Designing a minibinder for ribosomal protein eL24

The starting design is a 78-residue minibinder modelled against large ribosomal subunit protein eL24 from Cuniculiplasma. Its first strand pairs with an exposed target strand, while its first helix rests on the neighbouring surface. Every structure and binding outcome here is a prediction, with no measurement behind it.

Target sequence: MVSRECSFCGTEIEPGTGMVYIRRDGAIINFCSKKCRVNQTKLKRVPRKVKWTREYQNLKAIRKASEAHNLEQSKQVESEPVSTEVNNQEGSQ

Starting binder sequence: SEEEVEKAAKELVKLLKKNKPDLESVEEKYAGNESAVEMIRQAYDAVKKKVEKGVSASDLEIEIINNGNGTVTIKVHG

This is the structural model for those sequences.
Amino acid sequence: MVSRECSFCGTEIEPGTGMVYIRRDGAIINFCSKKCRVNQTKLKRVPRKVKWTREYQNLKAIRKASEAHNLEQSKQVESEPVSTEVNNQEGSQ
Amino acid sequence: SEEEVEKAAKELVKLLKKNKPDLESVEEKYAGNESAVEMIRQAYDAVKKKVEKGVSASDLEIEIINNGNGTVTIKVHG
Repeated sequence: MVSRECSFCGTEIEPGTGMVYIRRDGAIINFCSKKCRVNQTKLKRVPRKVKWTREYQNLKAIRKASEAHNLEQSKQVESEPVSTEVNNQEGSQ
Repeated sequence: SEEEVEKAAKELVKLLKKNKPDLESVEEKYAGNESAVEMIRQAYDAVKKKVEKGVSASDLEIEIINNGNGTVTIKVHG
């Protein structure tokens, strides 16, 4: 199928490279390199806390987008222009 | 070969879960894929040696490294 993604950094694993790691509980984990395997298995690092991983960058982007969205929603809610966009407003009454 | 490595890893997990796994049936199931069978055999033999020395199979972790030239390196951690 399509190329695998590293379980730690989230990058695509180039065909013919990388490794498969089998945990004690039988879980199968794909790593793109020894660096990622060491980070997760020996150093016990979490992808979401390591800046160079895609998971960290995705969470950072989601958080920033969510903060911007909530700020925009708060402004619109406080000024509250009448909107008939959704019928659910009738349910809230 | 990535598909072969992933398939071998899945079969190995199934074999290790069994107290007395039948490696012969796995070899028959994958008879047309010698690379996958060889990987499974190598990994299984490595695990078996550790178990014979008294290491519990449940304490082992297995690493299957793709060397980039169609071969693999198998390391057993326990």

Binder I62, I64 and N66 make backbone hydrogen bonds with target I22, V20 and G18. Binder E61 and E63 flank target Y21, with E63 also forming a salt bridge to target R37. Each candidate carries replacements in the binder and is compared with the reference, the best design so far.

Problem: What does I65T do in the first strand?

Solution: Computed binding goes up, and this candidate becomes the reference. Isoleucine rests against target M19, whereas the smaller, more polar threonine only grazes M19 and G18. The contacts do not explain the gain.

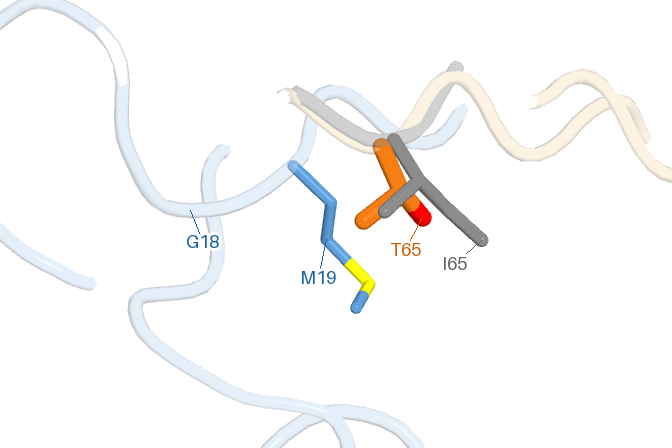
I65T beside target G18 and M19, with the old side chain gray, the new one orange and target residues blue. Dashes in these pictures mark polar contacts in a single prediction; the text counts only contacts that most of the models share.

Problem: How does E63I fare in the same strand?

Solution: Computed binding goes down, so the reference stays. Isoleucine still meets target Y21 and R37, but loses M19 and cannot form the salt bridge. Binder E61 also loses touch with target R23, and binder H77 with target Y21. The missing charge is probably part of the cost.

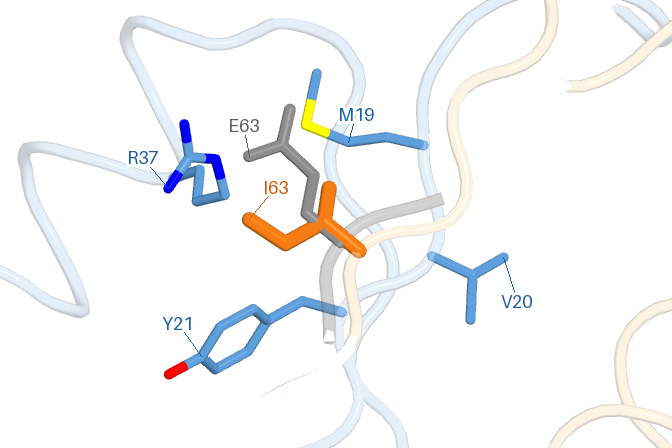
E63I with target M19, V20, Y21 and R37.

Problem: What follows from E61R, near the start of that strand?

Solution: Computed binding falls sharply, and the candidate has no reliable placement. The glutamate hydrogen-bonds to target Y21 and the backbone of R24, and lies against R23 and R24. A positive side chain is plausibly unwelcome beside these two arginines.

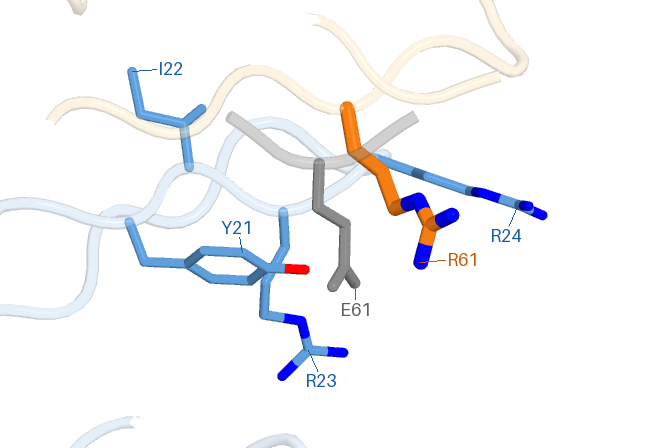
E61R with target Y21, I22, R23 and R24.

Problem: What happens next door with I62K?

Solution: Computed binding drops steeply, leaving the docking uncertain. Isoleucine pairs with target I22 through the backbone and also touches its side chain. Lysine probably brings a charge into a spot suited to a hydrocarbon.

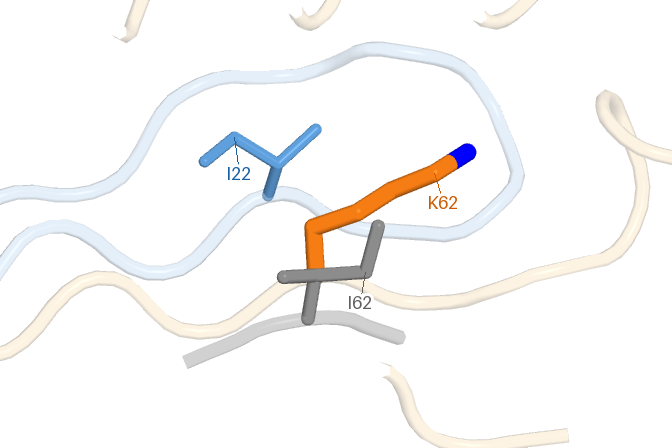
I62K beside target I22.

Problem: What is the effect of E6R, A9G and K10R in the first helix, together with E63A?

Solution: Computed binding goes down. R6 reaches target V20 and I28, but turns a salt bridge with target R4 into a meeting of like charges. G9 and R10 make only light contact. A63 keeps target Y21 while losing M19 and R37. Both lost salt bridges are suspects, though the replacements cannot be separated.

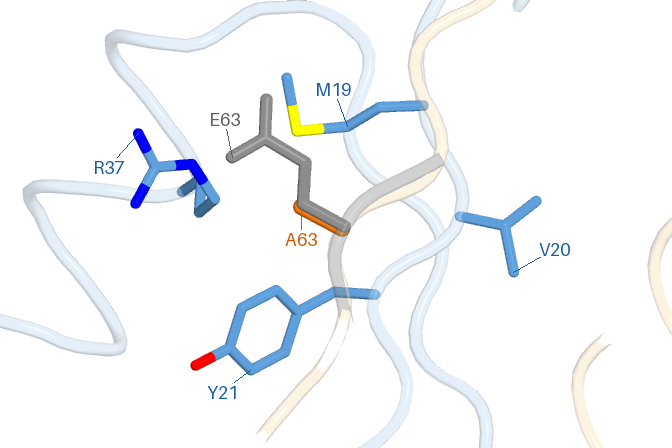
E63A with target M19, V20, Y21 and R37.

Problem: What does E3Q do at the start of the first helix?

Solution: Computed binding is essentially unchanged, and the reference stays. Neither side chain holds a lasting contact with the target, so this charge seems to matter little.

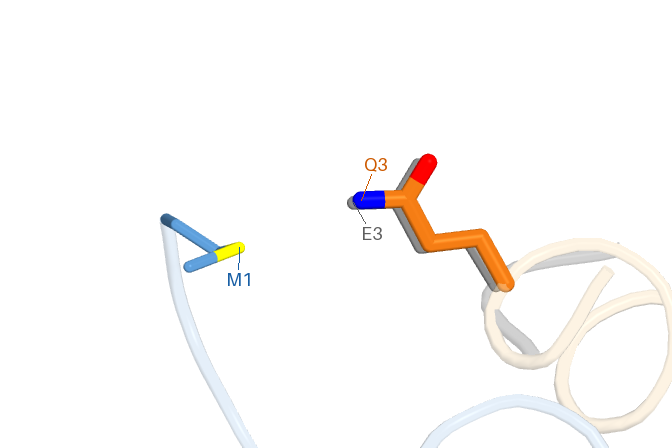
E3Q with target M1.

Problem: How do E2N, A9G, I74P and H77Y perform together?

Solution: Computed binding rises, making this the new reference. In the second strand, Y77 keeps histidine's contact with target Y21 and extends to R37, while position 74 stays off the interface. N2 gives up a salt bridge to target R4 and a hydrogen bond to G16, and G9 only skims target I22. Binder V13 gains contact with target R24, while binder I62 loses side-chain contact with I22. The larger ring at 77 may help, but no candidate tests it alone.

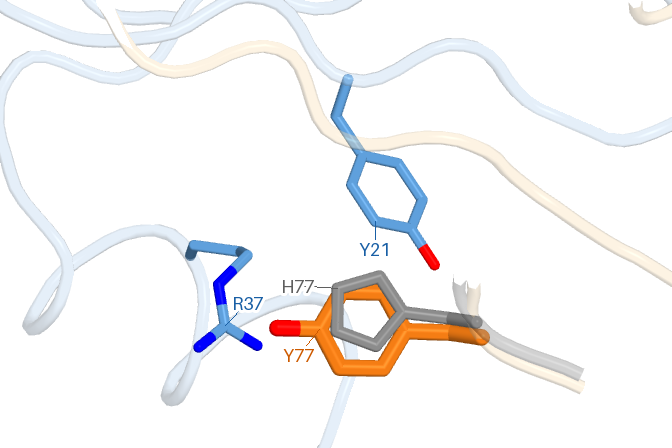
H77Y with target Y21 and R37.

Problem: What comes of E6F, K17I, E61I and I64L?

Solution: Computed binding goes far down, and no dependable complex emerges. The first three remove polar side chains that engage the target: E6 at R4, K17 at the R24 backbone, and E61 at Y21 and R24. I64L reshapes a residue paired with target V20. The damage cannot be assigned to any one of them.

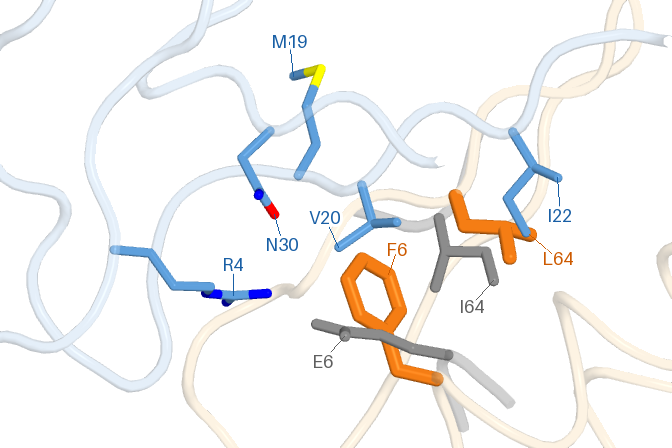
E6F and I64L, laid onto the earlier design's pose, with target R4, M19, V20, I22 and N30.

Problem: What about G9V, K10W, D59Q and I64W?

Solution: There is a large fall in computed binding. W64 keeps its backbone pairing and presses on target V20 and I22, W10 retains target I28, and V9 makes no lasting contact. In the loop before the first strand, Q59 trades a salt bridge with target R24 for a backbone hydrogen bond. Binder V13 and E61 each lose an interaction with R24. Added bulk may be shifting the fit.

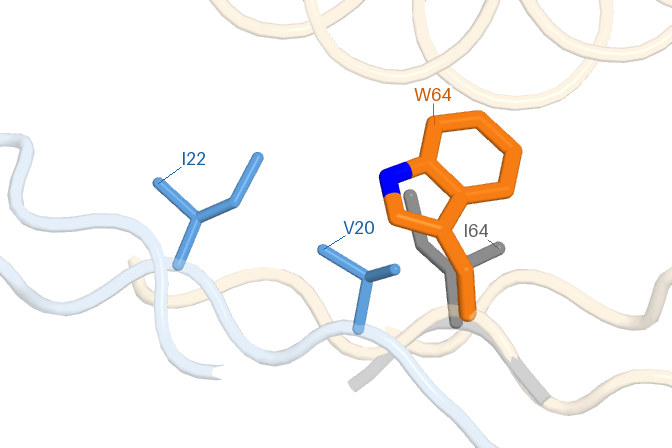
I64W beside target V20 and I22.

Problem: How does E6A fare on its own?

Solution: Computed binding holds steady, and the reference is kept. Alanine still touches target V20 but has no salt bridge to R4, which suggests that this bridge is dispensable.

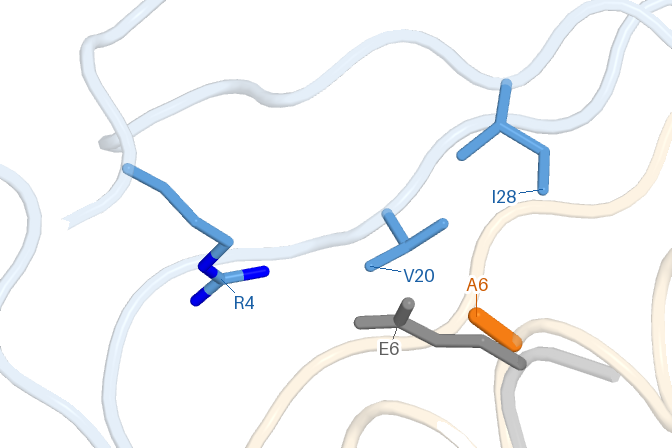
E6A with target R4, V20 and I28.

Problem: What results from E6K, V13A, S58D and I62V?

Solution: Computed binding declines. K6 loses target R4 and V20, and the shorter A13 keeps target I22 but no longer reaches R24. D58 brushes R24 as serine does, and V62 preserves the backbone pairing. Thinner nonpolar contact or a positive charge near R4 could be responsible.

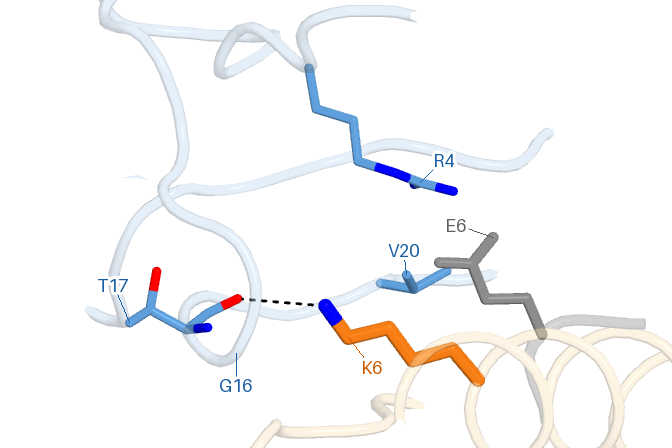
E6K with target R4, G16, T17 and V20.

Problem: What do E6S, D59S, L60V and Y77K do together?

Solution: Computed binding stays about level, and the reference stands. S6 and S59 give up salt bridges to target R4 and R24, though S6 touches I28 and a backbone hydrogen bond links S59 to R24. V60 remains marginal. K77 keeps target Y21 but puts a like charge near R37. Binder E61 gains a salt bridge to R24 and binder I62 regains side-chain contact with target I22, perhaps offsetting the losses.

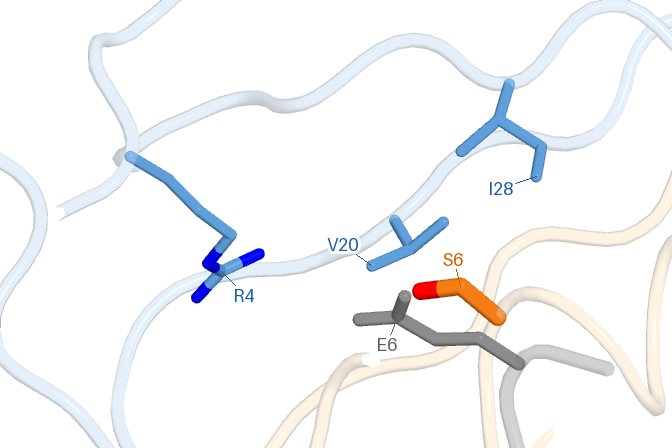
E6S with target R4, V20 and I28.

Problem: What is the outcome of E61D, P74I, Y77K and G78R?

Solution: Computed binding goes down a long way. D61 keeps its hydrogen bonds and forms a salt bridge with target R24, but no longer lies snugly against it. Binder D59 loses its own bridge to R24, and binder V13 its contact. K77 again sits near target R37, R78 makes a backbone hydrogen bond to R24, and I74 stays clear. Since the previous candidate tolerates Y77K, the shorter acid is a plausible, unproven cause.

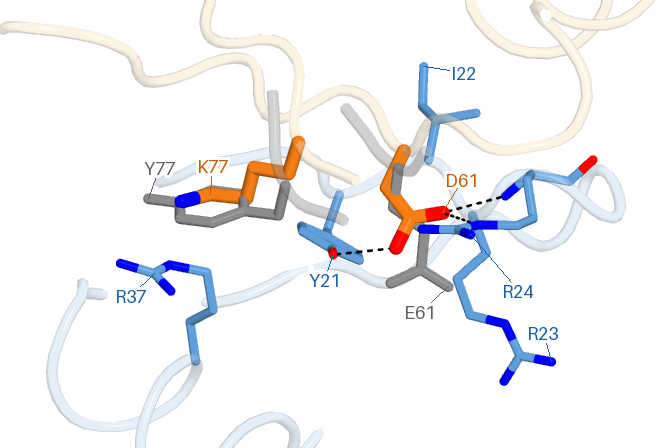
E61D and Y77K with target Y21, I22, R23, R24 and R37.

Problem: What does V13L change in the first helix?

Solution: Computed binding hardly moves, so the reference stays. Leucine keeps target I22 and loses R24, suggesting that this R24 contact is not essential.

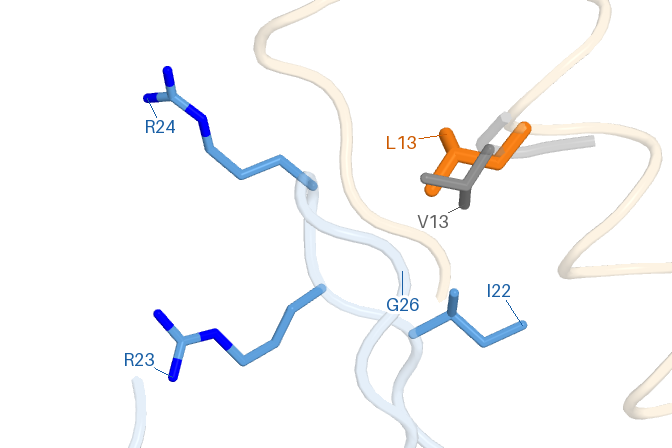
V13L with target I22, R23, R24 and G26.

Problem: What does V26L change in the second helix?

Solution: Computed binding goes up, and the candidate takes over as the reference. Neither residue has a lasting target contact, so the interface offers no explanation. Leucine generally suits helices better than valine and might steady the binder's fold.

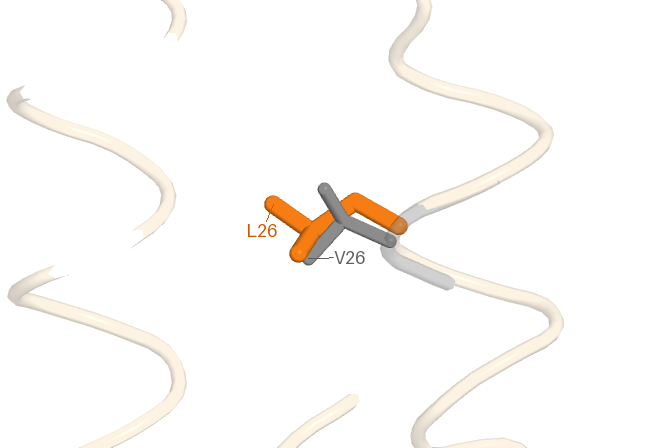
V26L, with no target residue close enough to be drawn.

Problem: How do E6D, K10Q, K17V and E61D fare?

Solution: Computed binding drops heavily. D6 keeps the bridge to target R4 but leaves V20, Q10 settles on target I28, and V17 loses the hydrogen bond to the R24 backbone. D61 again forms a bridge to R24 while binder D59 loses its own, and binder Y77 parts from target R37. This second large fall with E61D adds to the suspicion without isolating it.

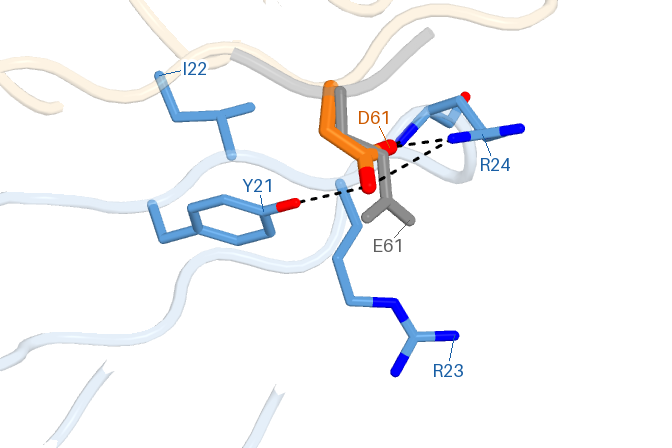
E61D with target Y21, I22, R23 and R24.

Problem: What does D59S do alone in its loop?

Solution: Computed binding is much the same, and the reference is retained. The salt bridge to target R24 gives way to a faint touch, so this bridge also appears optional.

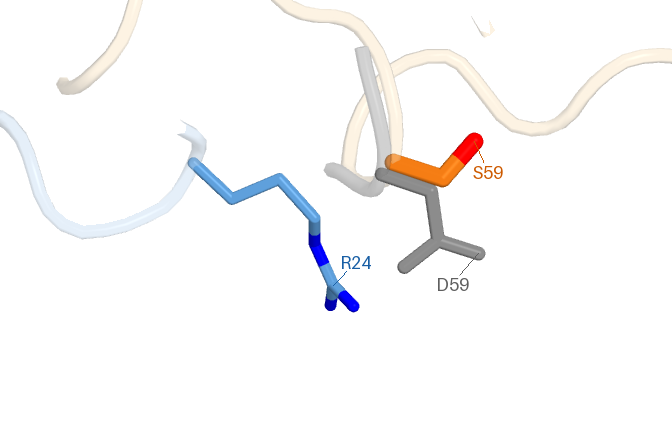
D59S beside target R24.

Problem: What happens with E63D?

Solution: Computed binding goes down. Aspartate keeps target M19, Y21 and the salt bridge to R37, so the contacts alone do not account for it. Its shorter reach, or its poorer fit to a strand, may matter.

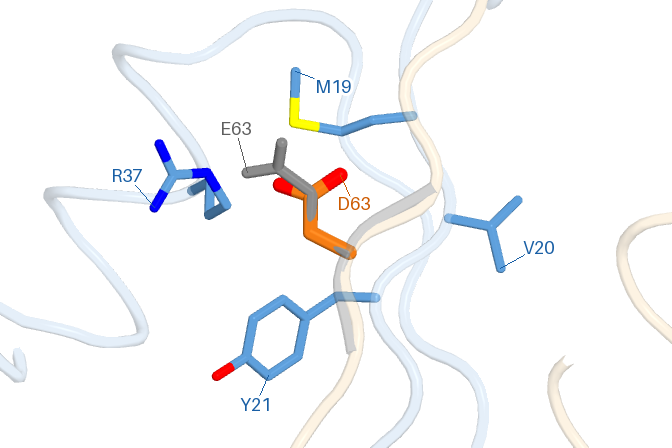
E63D with target M19, V20, Y21 and R37.

Problem: And what happens with E63W?

Solution: Computed binding falls a long way. Tryptophan spreads over target Y21, F31, R37 and T41, but loses M19 and the salt bridge. Binder Y77 loses target Y21 and its hydrogen bond to R37, and binder D59 loses its bridge to target R24. The large, uncharged ring probably disrupts more than it adds.

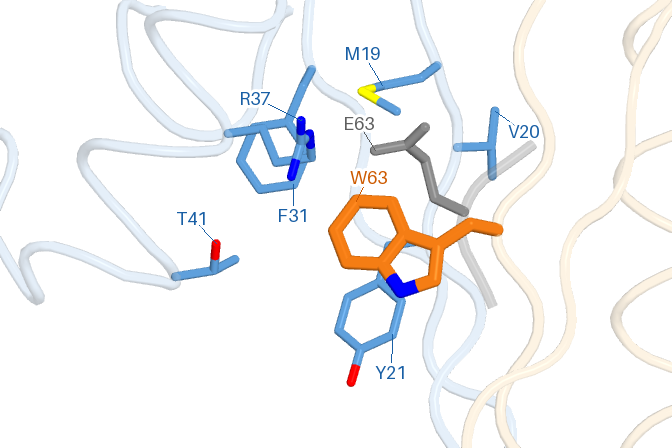
E63W with target M19, V20, Y21, F31, R37 and T41.

The best design overall is the V26L candidate, which also carries I65T, E2N, A9G, I74P and H77Y. Its computed binding is far above that of the starting design, and its interface is predicted with confidence.

Final binder sequence: SNEEVEKAGKELVKLLKKNKPDLESLEEKYAGNESAVEMIRQAYDAVKKKVEKGVSASDLEIEITNNGNGTVTPKVYG

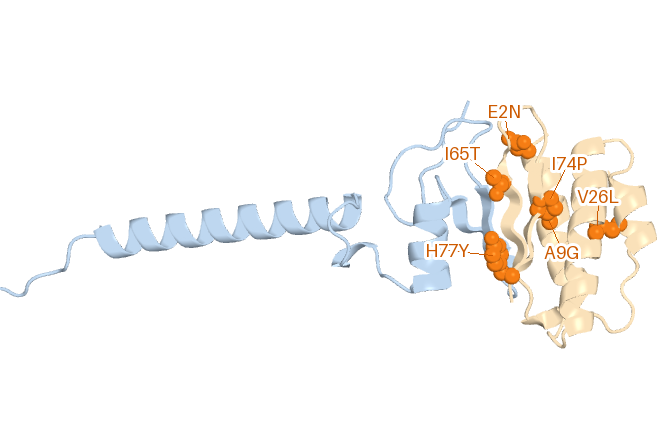
The final complex, with the target pale blue, the binder pale orange and side chains that differ from the start as orange spheres.

The predictions favor a binder strand whose positions 62, 64 and 66 pair with the backbone of target I22, V20 and G18, with isoleucine at 62 and 64 and threonine at 65. They favor glutamate at 61, beside target Y21, R23 and R24, and at 63, facing target R37. At 63, both charge and length seem to count. Tyrosine at 77 fits against target Y21 and R37, though it is not shown to be essential. Valine or leucine at 13 covers target I22, and leucine is preferred at 26, away from the interface. The salt bridges from binder positions 6 and 59 can each be spared. The replacements to avoid are arginine at 61, lysine at 62, and shorter or nonpolar residues at 63, with less certain warnings against aspartate at 61, extra bulk at 64 and positive charge at 6.